# Exploring a minibinder for a Hoeflea PAS domain protein

The target was a PAS domain-containing protein from Hoeflea.

Target sequence: MDRQASASVFQLPDKTPERIRSFHDLWLAKAGGGLPQSSEFDLPALSADYPLLARIGVEGPEKKLIWRELAATELWPFGPPVENGPVAESVPALSVKRVADAFRETLESGIPDYFETTSWFHGGRSLSLARLVAPIAAGAGRELIALWEVMEPPVAL

Starting binder sequence: MKRYRIIQLLYEEEELDLYLAFLREQGISPDDENVKIERNPDGSATVTIDVPEDKLIKMLSHLMGLDGEIIEIQ

Predicted structure:
């Protein structure tokens, strides 16, 4: 399999939530053939349209993933991340490896990643999260900009 | 009392090991009759468990972020 050919073609699934698709379009518009600069994303200004938007940085020799900025904090389904805290401490323990692997691959490849979580049951309704994570340029290195969307599956029949 | 089926897809052996350890911490032995483990040739596995509602509620936050499904069966 030619990874370079695969790396140049990222597409969101047809059923991706509209807000996620809208943000991916915004990221593409800022990319201009490369990575968007982190300074091109004003998270407070974007929070009305993209409340679960976060900027994630890398710190130290182990390249620890760190929450750097949150657009809005009160709508996060598993509680707000701790600003400047490790990503690993803000996600469920069973998900830590999968989340970290996806974020590090995105940083290394320069290609966005899209994922939908396991549906879980809350208040008589199933719930899941959709996540788009995309790379951005930050000085000599890279950071991530990530958007979550809380999903409710359509009522069957 | 409502019961639920949790169907969990684990992509590799390390994820399966972690999930089974989590189940043991919840008092769910991999040998219980309510636990079914199906290993696939590609290294992935599907784990299906049936639990009552009160157990599911205690487990919910830990299951978020994995790839799977929760189905009401009663």
């Amino acid at each position: 399999m030619d990874r370079q050919a695969s790396a140049s073609v990222f597409q969101l699934p047809d059923k991706t939530p509209e807000r996620i698709r809208s943000f991916h379009d915004l990221w593409l518009a800022k990319a201009g053939g490369g990575l968007p600069q982190s300074s091109e994303f004003d998270l407070p200004a974007l929070s009305a349209d993209y409340p679960l938007l976060a900027r994630i940085g890398v710190e130290g020799p182990e390249k620890k993933l760190i929450w750097r900025e949150l657009a809005a904090t009160e709508l996060w389904p598993f509680g707000p991340p701790v600003e400047n805290g490790p990503v690993a401490e803000s996600v469920p323990a069973l998900s830590v490896k999968r989340v970290a692997d996806a974020f590090r691959e995105t940083l290394e490849s320069g290609i966005p990643d899209y994922f939908e979580t396991t549906s879980w049951f809350h208040g008589g309704r199933s719930l899941s999260l959709a996540r788009l994570v995309a790379p951005i340029a930050a000085g000599a290195g890279r950071e991530l900009i990530a958007l979550w969307e809380v999903m409710e599956p359509p009522v069957a029949l | 009392m409502k019961r639920y089926r949790i169907i969990q897809l684990l992509y590799e052996e390390e994820e399966l090991d972690l999930y089974l350890a989590f189940l043991r911490e919840q008092g769910i032995s991999p040998d219980d009759e309510n636990v079914k483990i199906e290993r696939n040739p590609d290294g992935s596995a599907t784990v299906t468990i049936d639990v009552p509602e009160d157990k599911l509620i205690k487990m919910l936050s830990h299951l978020m972020g994995l790839d799977g499904e929760i189905i009401e069966i009663q």

All structures here were modeled, and every effect on binding is a computed estimate that no experiment has tested.

## Round 1: Tyr4→Lys and Leu56→Lys

The binder mutations Tyr4→Lys, in strand 1, and Leu56→Lys, in helix 2, together came out behind the starting design in the prediction. Both exchanged a largely hydrophobic side chain for a positive charge. Neither design could be placed reliably on the target, so contacts offered no explanation. The starting sequence remained the working design.

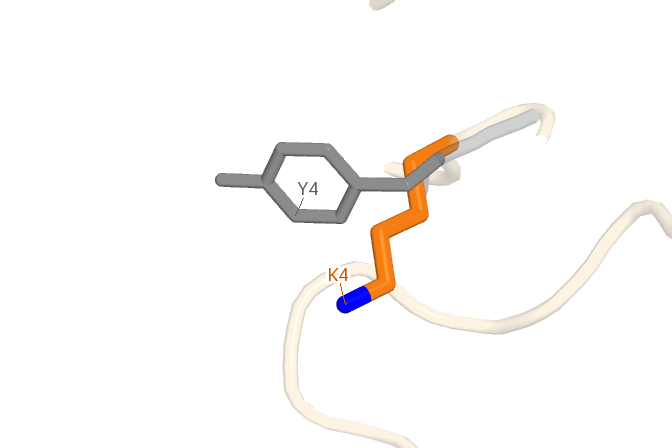
Tyr4→Lys, with the old binder laid onto the new pose, the old side chain gray and the new one orange; target residues, blue in other close-ups, are too distant to be drawn. Each close-up shows one of several predicted models, with close polar atoms joined by dashes; the discussion ignores those that don't recur across predictions.

## Round 2: Leu60→Ser

Leu60→Ser, in helix 2, was computed to be favorable and entered the working design. The binder now had a credible position on the target, with Ser60 resting against the target's Trp120. The smaller serine may have let the helix approach that bulky ring, although there were no reliable leucine contacts for comparison.

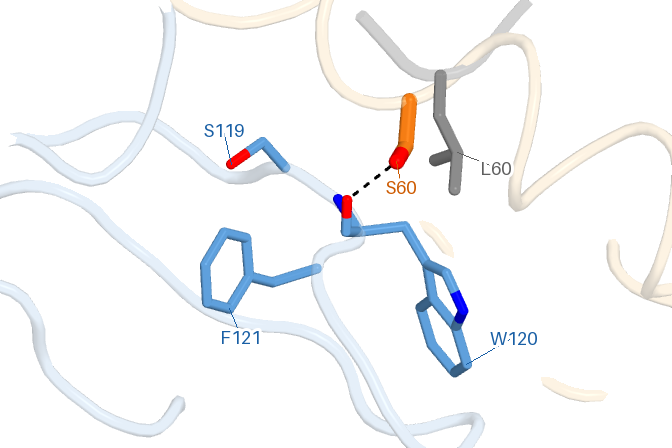
Leu60→Ser beside the target's Ser119, Trp120 and Phe121.

## Round 3: Ser61→Leu

One residue along, Ser61→Leu was inferior by the score and was dropped. Serine had only grazed the target's Pro92 and Trp120, and with leucine the binder's placement became uncertain. Those neighbors might seem to welcome a hydrophobic group, but leucine's branched shape perhaps fitted them poorly.

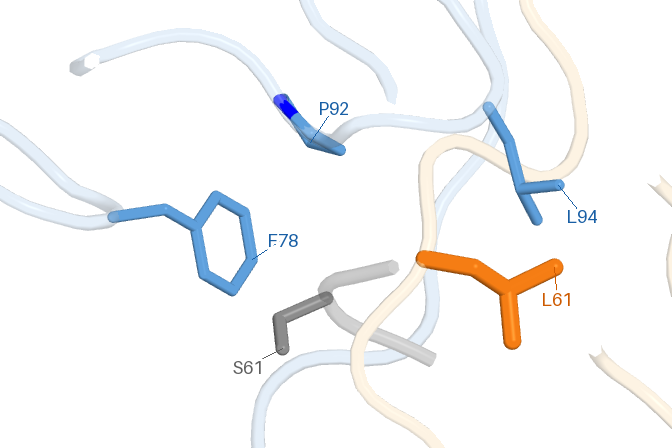
Ser61→Leu laid onto the earlier design's pose, with the target's Phe78, Pro92 and Leu94.

## Round 4: Glu15→Gln and Ile70→His

Pairing Glu15→Gln in helix 1 with Ile70→His in strand 4 put the variant far behind the working design in the prediction. Glu15 had formed a salt bridge with the target's Arg98, while Ile70 had leaned on the target's Thr118 and Ser119. The variant had no dependable binding position and was discarded. Losing the charge, the hydrophobic contact or both could have been responsible.

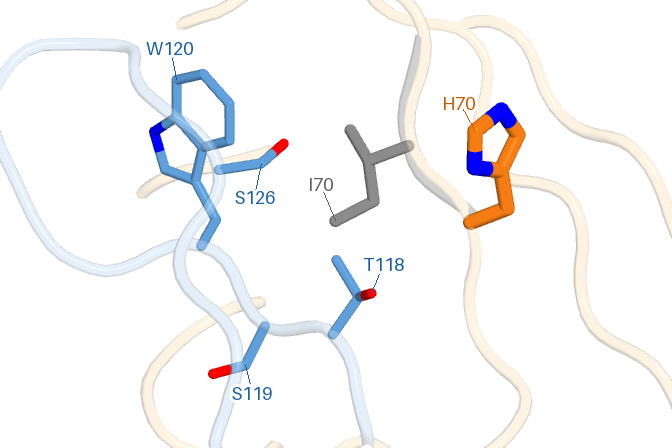
Ile70→His laid onto the earlier design's pose, near the target's Thr118, Ser119 and Trp120.

## Round 5: Phe22→Leu

Phe22→Leu, in helix 1, was computed to be unfavorable, so phenylalanine stayed. Its ring had lain against the target's Leu94, and without it the model could not settle the binder's position. Leucine is also hydrophobic, which suggested that the reach or broad face of the ring mattered.

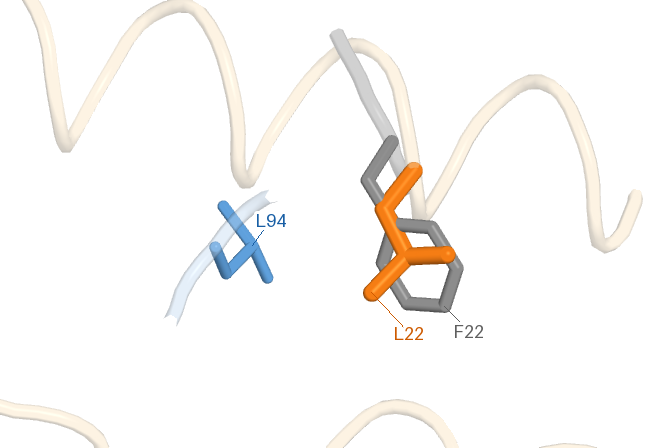
Phe22→Leu next to the target's Leu94.

## Round 6: Leu66→His

At the end of helix 2, Leu66→His was far inferior by the score and was rejected. Leucine had nestled against the target's Leu94 and Ser95, whereas the histidine variant could not be placed with confidence. A flat, polar ring was probably a poor substitute for an aliphatic side chain beside the target's leucine.

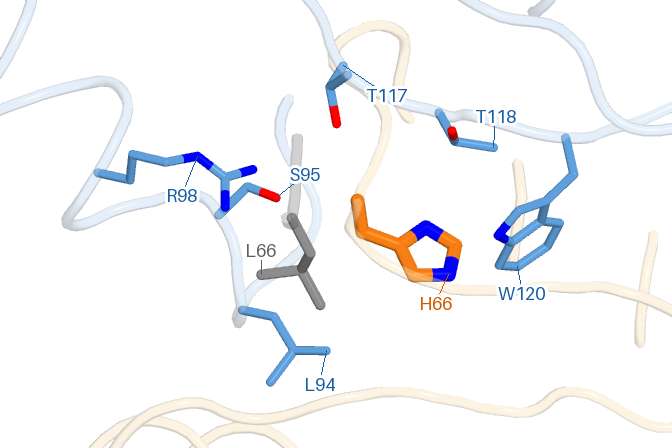
Leu66→His among target residues including Leu94, Ser95 and Arg98.

## Round 7: Met64→Glu

Met64→Glu, also in helix 2, came out far behind in the prediction, leaving the working design unchanged. Methionine had contacted the target's Phe78 and Pro92, and its backbone had hydrogen-bonded to the target's Ser95. No trustworthy pose survived the mutation. A likely reason was the cost of stripping water from a charged group in nonpolar surroundings.

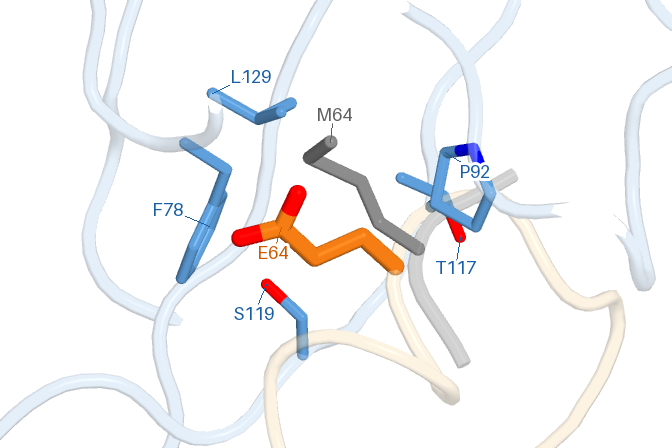
Met64→Glu laid onto the earlier design's pose, with the target's Phe78, Pro92, Thr117 and Leu129.

## Round 8: Gly68→Pro

In the loop after helix 2, Gly68→Pro was superior by the score and joined Ser60 in the working design. Glycine had brushed the target's Thr118, and proline made no consistent target contact at this stage.

The gains appeared nearby. The hydrogen bond to the target's Ser95 passed from the backbone of binder Met64 to that of Gly65. Binder Leu66 traded its contact with that serine for packing and a backbone hydrogen bond with the target's Arg98. Proline restricts backbone motion, so it may have steadied its neighbors in a useful arrangement.

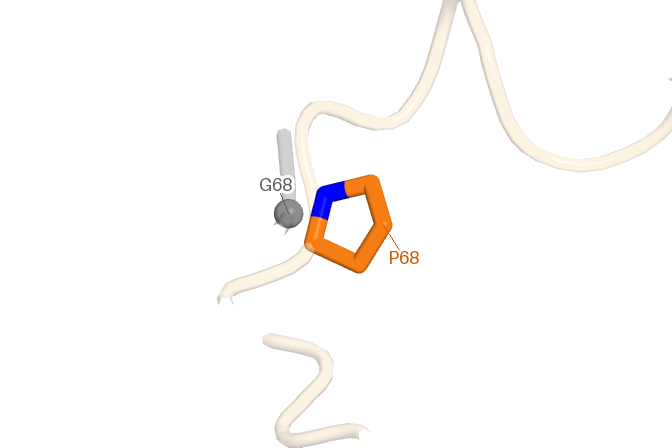
Gly68→Pro, with no target residue near enough to be drawn.

## Round 9: Tyr19→Lys and Leu63→Asn

Tyr19→Lys in helix 1 and Leu63→Asn in helix 2 were jointly computed to be strongly unfavorable, and neither was kept. Both original residues had made only light contact with the target's Leu94, yet the variant lost its defined pose. Such faint contacts hardly explained so large a setback. The polar replacements may have disturbed packing within the binder, but their individual effects could not be separated.

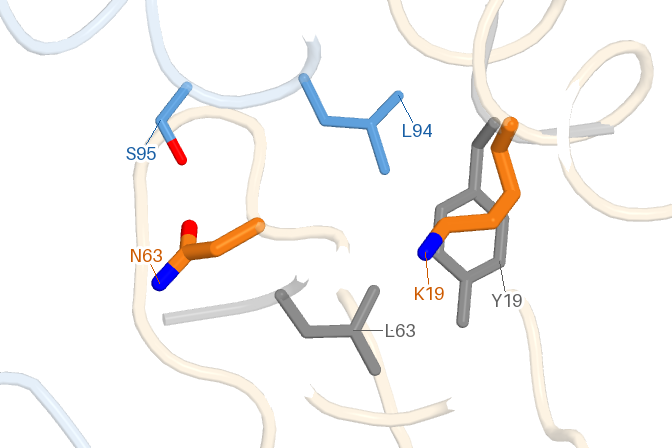
Leu63→Asn and Tyr19→Lys laid onto the earlier design's pose, near the target's Leu94 and Ser95.

## Round 10: Met64→Gln

Met64→Gln was inferior to the working design by the score and was set aside. Methionine had been sitting against the target's Phe78 and Thr117. Glutamine contacted the target's Phe78, Pro92 and Trp120, and its backbone took the hydrogen bond with target Ser95 back from binder Gly65. This partial reversal of round 8, or the burial of a polar amide, may have outweighed the new contacts.

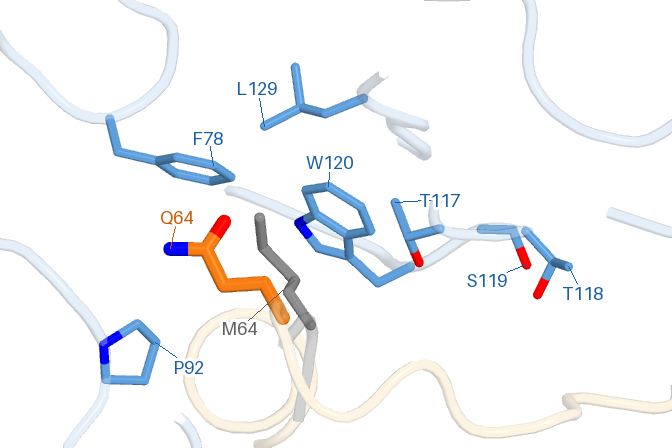
Met64→Gln amid target residues including Phe78, Pro92, Thr117 and Trp120.

## Round 11: Ile57→Lys

With Ile57→Lys in helix 2, the binder came out ahead in the prediction, and the mutation was carried forward. Lysine preserved isoleucine's contact with the target's Phe121 and also reached the target's Leu157, as did binder Leu56. No salt bridge appeared. The benefit plausibly came from lysine's long hydrocarbon stem, which can cover nonpolar groups while its charged tip stays in water.

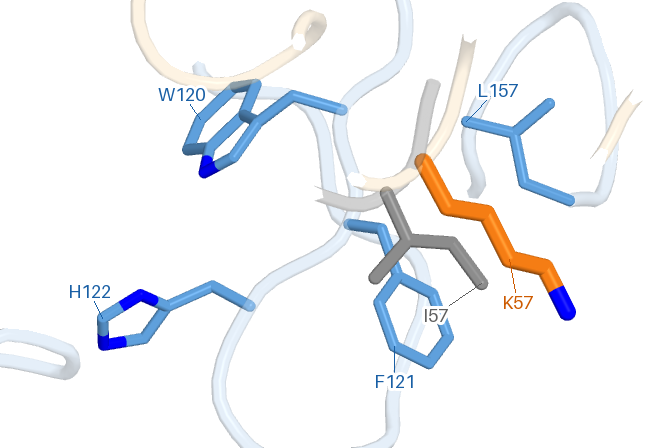
Ile57→Lys with the target's Trp120, Phe121, His122 and Leu157.

## Round 12: Leu9→Asn

Leu9→Asn, in strand 1, came out about level in the prediction, and the working design retained leucine. Either residue hydrogen-bonded to the target's Arg98 through its backbone. A main-chain contact can survive a change of side chain, which probably explained the tolerance.

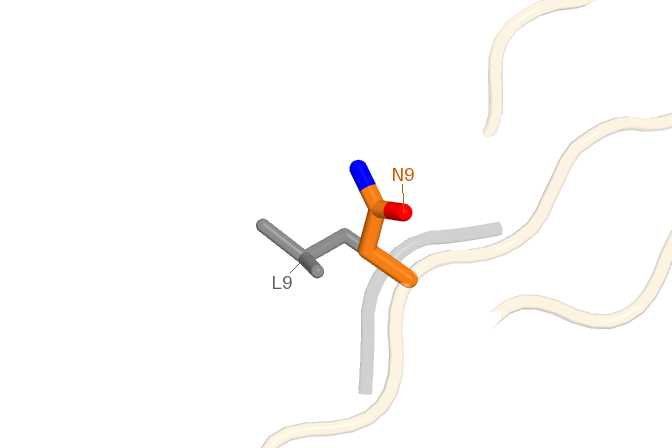
Leu9→Asn, with no target residue within drawing distance.

## Round 13: His62→Glu

His62→Glu, in helix 2, was computed to be unfavorable and was not adopted. Histidine had skimmed the target's Pro92, Leu94 and Ser95, and glutamate added only a similarly faint touch on the target's Ala93. Meanwhile, binder Leu56 and Lys57 lost the target's Leu157, and binder Met64 lost the target's Pro92. The new charge seemed to cost packing along the helix without finding a firm partner.

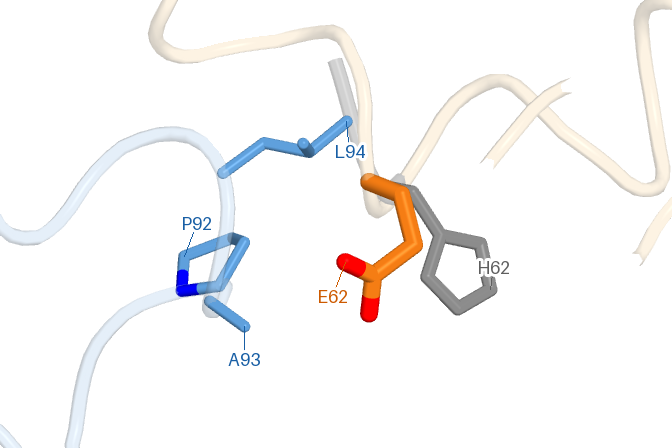
His62→Glu beside the target's Pro92, Ala93 and Leu94.

## Round 14: Glu15→Gln

On its own, Glu15→Gln was far inferior by the score, so glutamate stayed. The salt bridge to the target's Arg98 was gone, and so was any reliable placement of the binder. Glutamine is nearly the same size as glutamate but neutral, which pointed to the charge as the important feature. This mutation might also have accounted for round 4, leaving the effect of Ile70→His unknown.

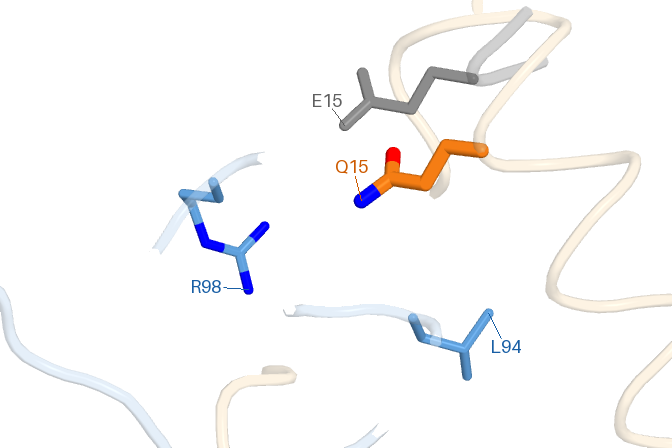
Glu15→Gln with the target's Leu94 and Arg98.

## Round 15: Ser61→Tyr and His62→Glu

Together, the helix 2 mutations Ser61→Tyr and His62→Glu came out ahead in the prediction, and both entered the working design. Where serine had rested on the target's Trp120, tyrosine covered both that residue and the target's Pro92. Glu62 replaced histidine's glancing contacts with packing on the same proline and hydrogen bonds to the backbone of the target's Ala93 and Leu94. Binder Met64 also gained a backbone-to-backbone hydrogen bond with the target's Thr118.

Only the tyrosine distinguished this variant from that of round 13. Its flat ring may have seated the helix so that glutamate could accept hydrogen bonds from the target's backbone amides. Whether tyrosine would have helped without glutamate was not tested.

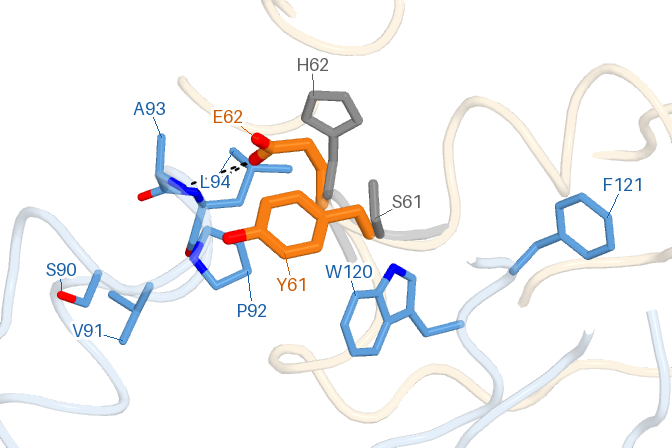
Ser61→Tyr and His62→Glu with target residues including Pro92, Ala93, Leu94 and Trp120.

## Round 16: Met64→Phe

Met64→Phe fell behind the new working design in the prediction and was dropped. Methionine had fitted among the target's Pro92, Thr117, Trp120 and Leu129. Phenylalanine contacted the target's Thr117, Thr118 and Trp120, but gave up the other packing and the backbone bond to Thr118. Binder Glu62 also lost its hydrogen bond to the target's Leu94. The rigid ring may have nudged the helix out of alignment.

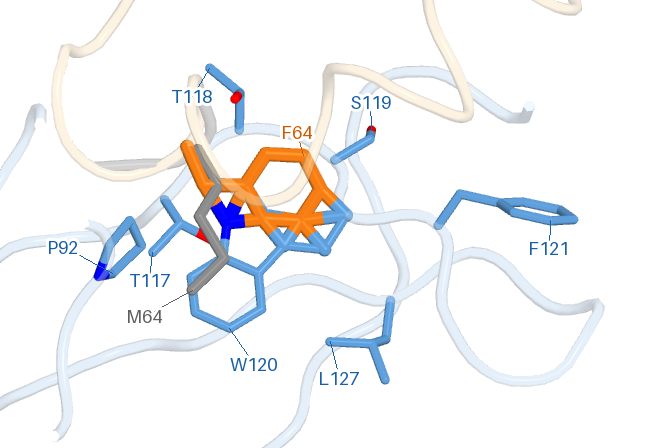
Met64→Phe near target residues including Pro92, Thr117, Thr118 and Trp120.

## Round 17: Met64→Ala

Met64→Ala was computed to be roughly neutral, and methionine remained in place. Of methionine's packing partners, alanine retained only the target's Trp120. However, it preserved the main-chain link to the target's Thr118 and added backbone hydrogen bonding to that residue, while binder Tyr61 picked up the target's Phe78. These gains may have offset the lost packing, so a long side chain did not appear essential here.

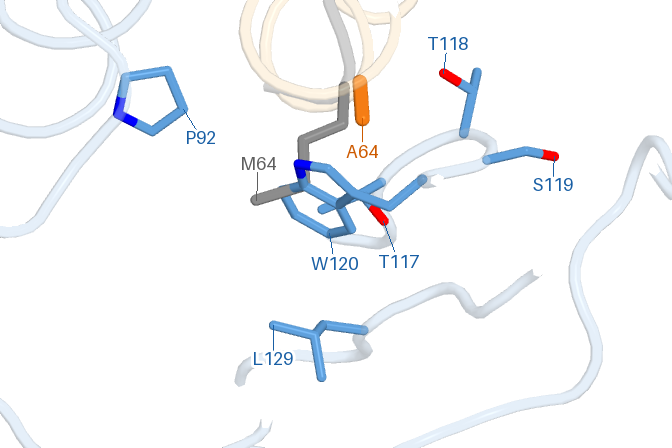
Met64→Ala with target residues including Pro92, Thr118, Trp120 and Leu129.

## Round 18: Tyr61→Asp and Glu62→Gln

The combination of Tyr61→Asp and Glu62→Gln was far inferior by the score and was discarded. Aspartate lost tyrosine's contact with the target's Pro92, though it lay against the target's Phe78 and Trp120 and hydrogen-bonded to Trp120 and nearby His122. Glutamine made only slight contacts where glutamate had bonded to the target's backbone.

Binder Leu56 and Met64 gained the target's Phe121 and Phe78, respectively, but the contacts of binder Leu56 and Lys57 with target Leu157 vanished, as did the backbone bond to target Thr118. The new interactions apparently could not replace the old arrangement, although neither mutation could be blamed alone.

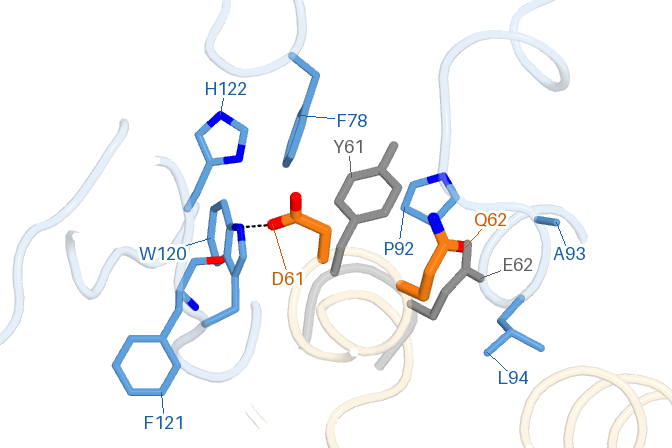
Tyr61→Asp and Glu62→Gln with target residues including Phe78, Pro92, Leu94, Trp120 and His122.

## The final design

The best design was the one from round 15, carrying Ile57→Lys, Leu60→Ser, Ser61→Tyr, His62→Glu and Gly68→Pro. It came out far ahead of the start in the prediction and had a confidently modeled interface.

Final binder sequence: MKRYRIIQLLYEEEELDLYLAFLREQGISPDDENVKIERNPDGSATVTIDVPEDKLKKMSYELMGLDPEIIEIQ

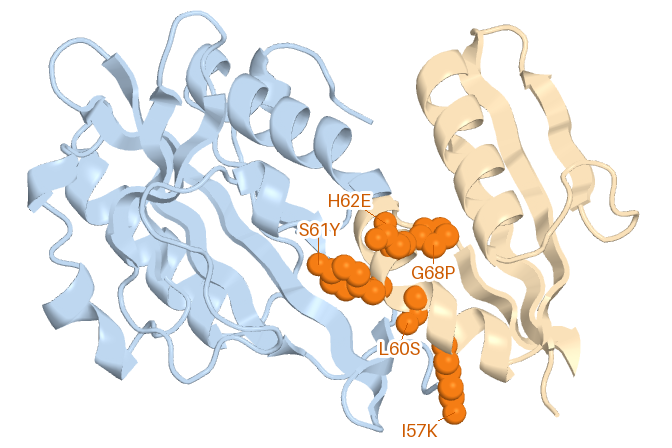
The whole final complex, with the target pale blue, the binder pale orange and the side chains that differ from the start as orange spheres.

## What this target wants from a binder

Helix 2 of the binder carried most of the modeled interface. The predictions favored a long side chain at position 57 reaching the target's Phe121 and Leu157, and a small serine at 60 against the target's Trp120. They favored Tyr61 and Glu62 as a pair, with the ring covering the target's Pro92 and Trp120 and the acid bonding to the backbone of target Ala93 and Leu94. At binder position 64, methionine and alanine served about equally, both allowing the backbone link to target Thr118. In the following loop, proline was preferred to glycine at 68.

Around the target's Leu94 and Arg98, the predictions favored a negative charge at binder position 15, an aromatic ring at 22 and a hydrophobic leucine at 66. Position 9 contributed through its backbone and tolerated asparagine. Binder Glu12 also formed a salt bridge with target Lys97, though its importance was never tested.

The changes to avoid, according to the predictions, were neutralizing binder Glu15, putting leucine at 22 or 61, placing histidine at 66, and introducing a charged, polar or bulky aromatic side chain at 64. Also disfavored were polar replacements at 19 and 63 together, Asp61 combined with Gln62, and Glu62 without its neighboring tyrosine.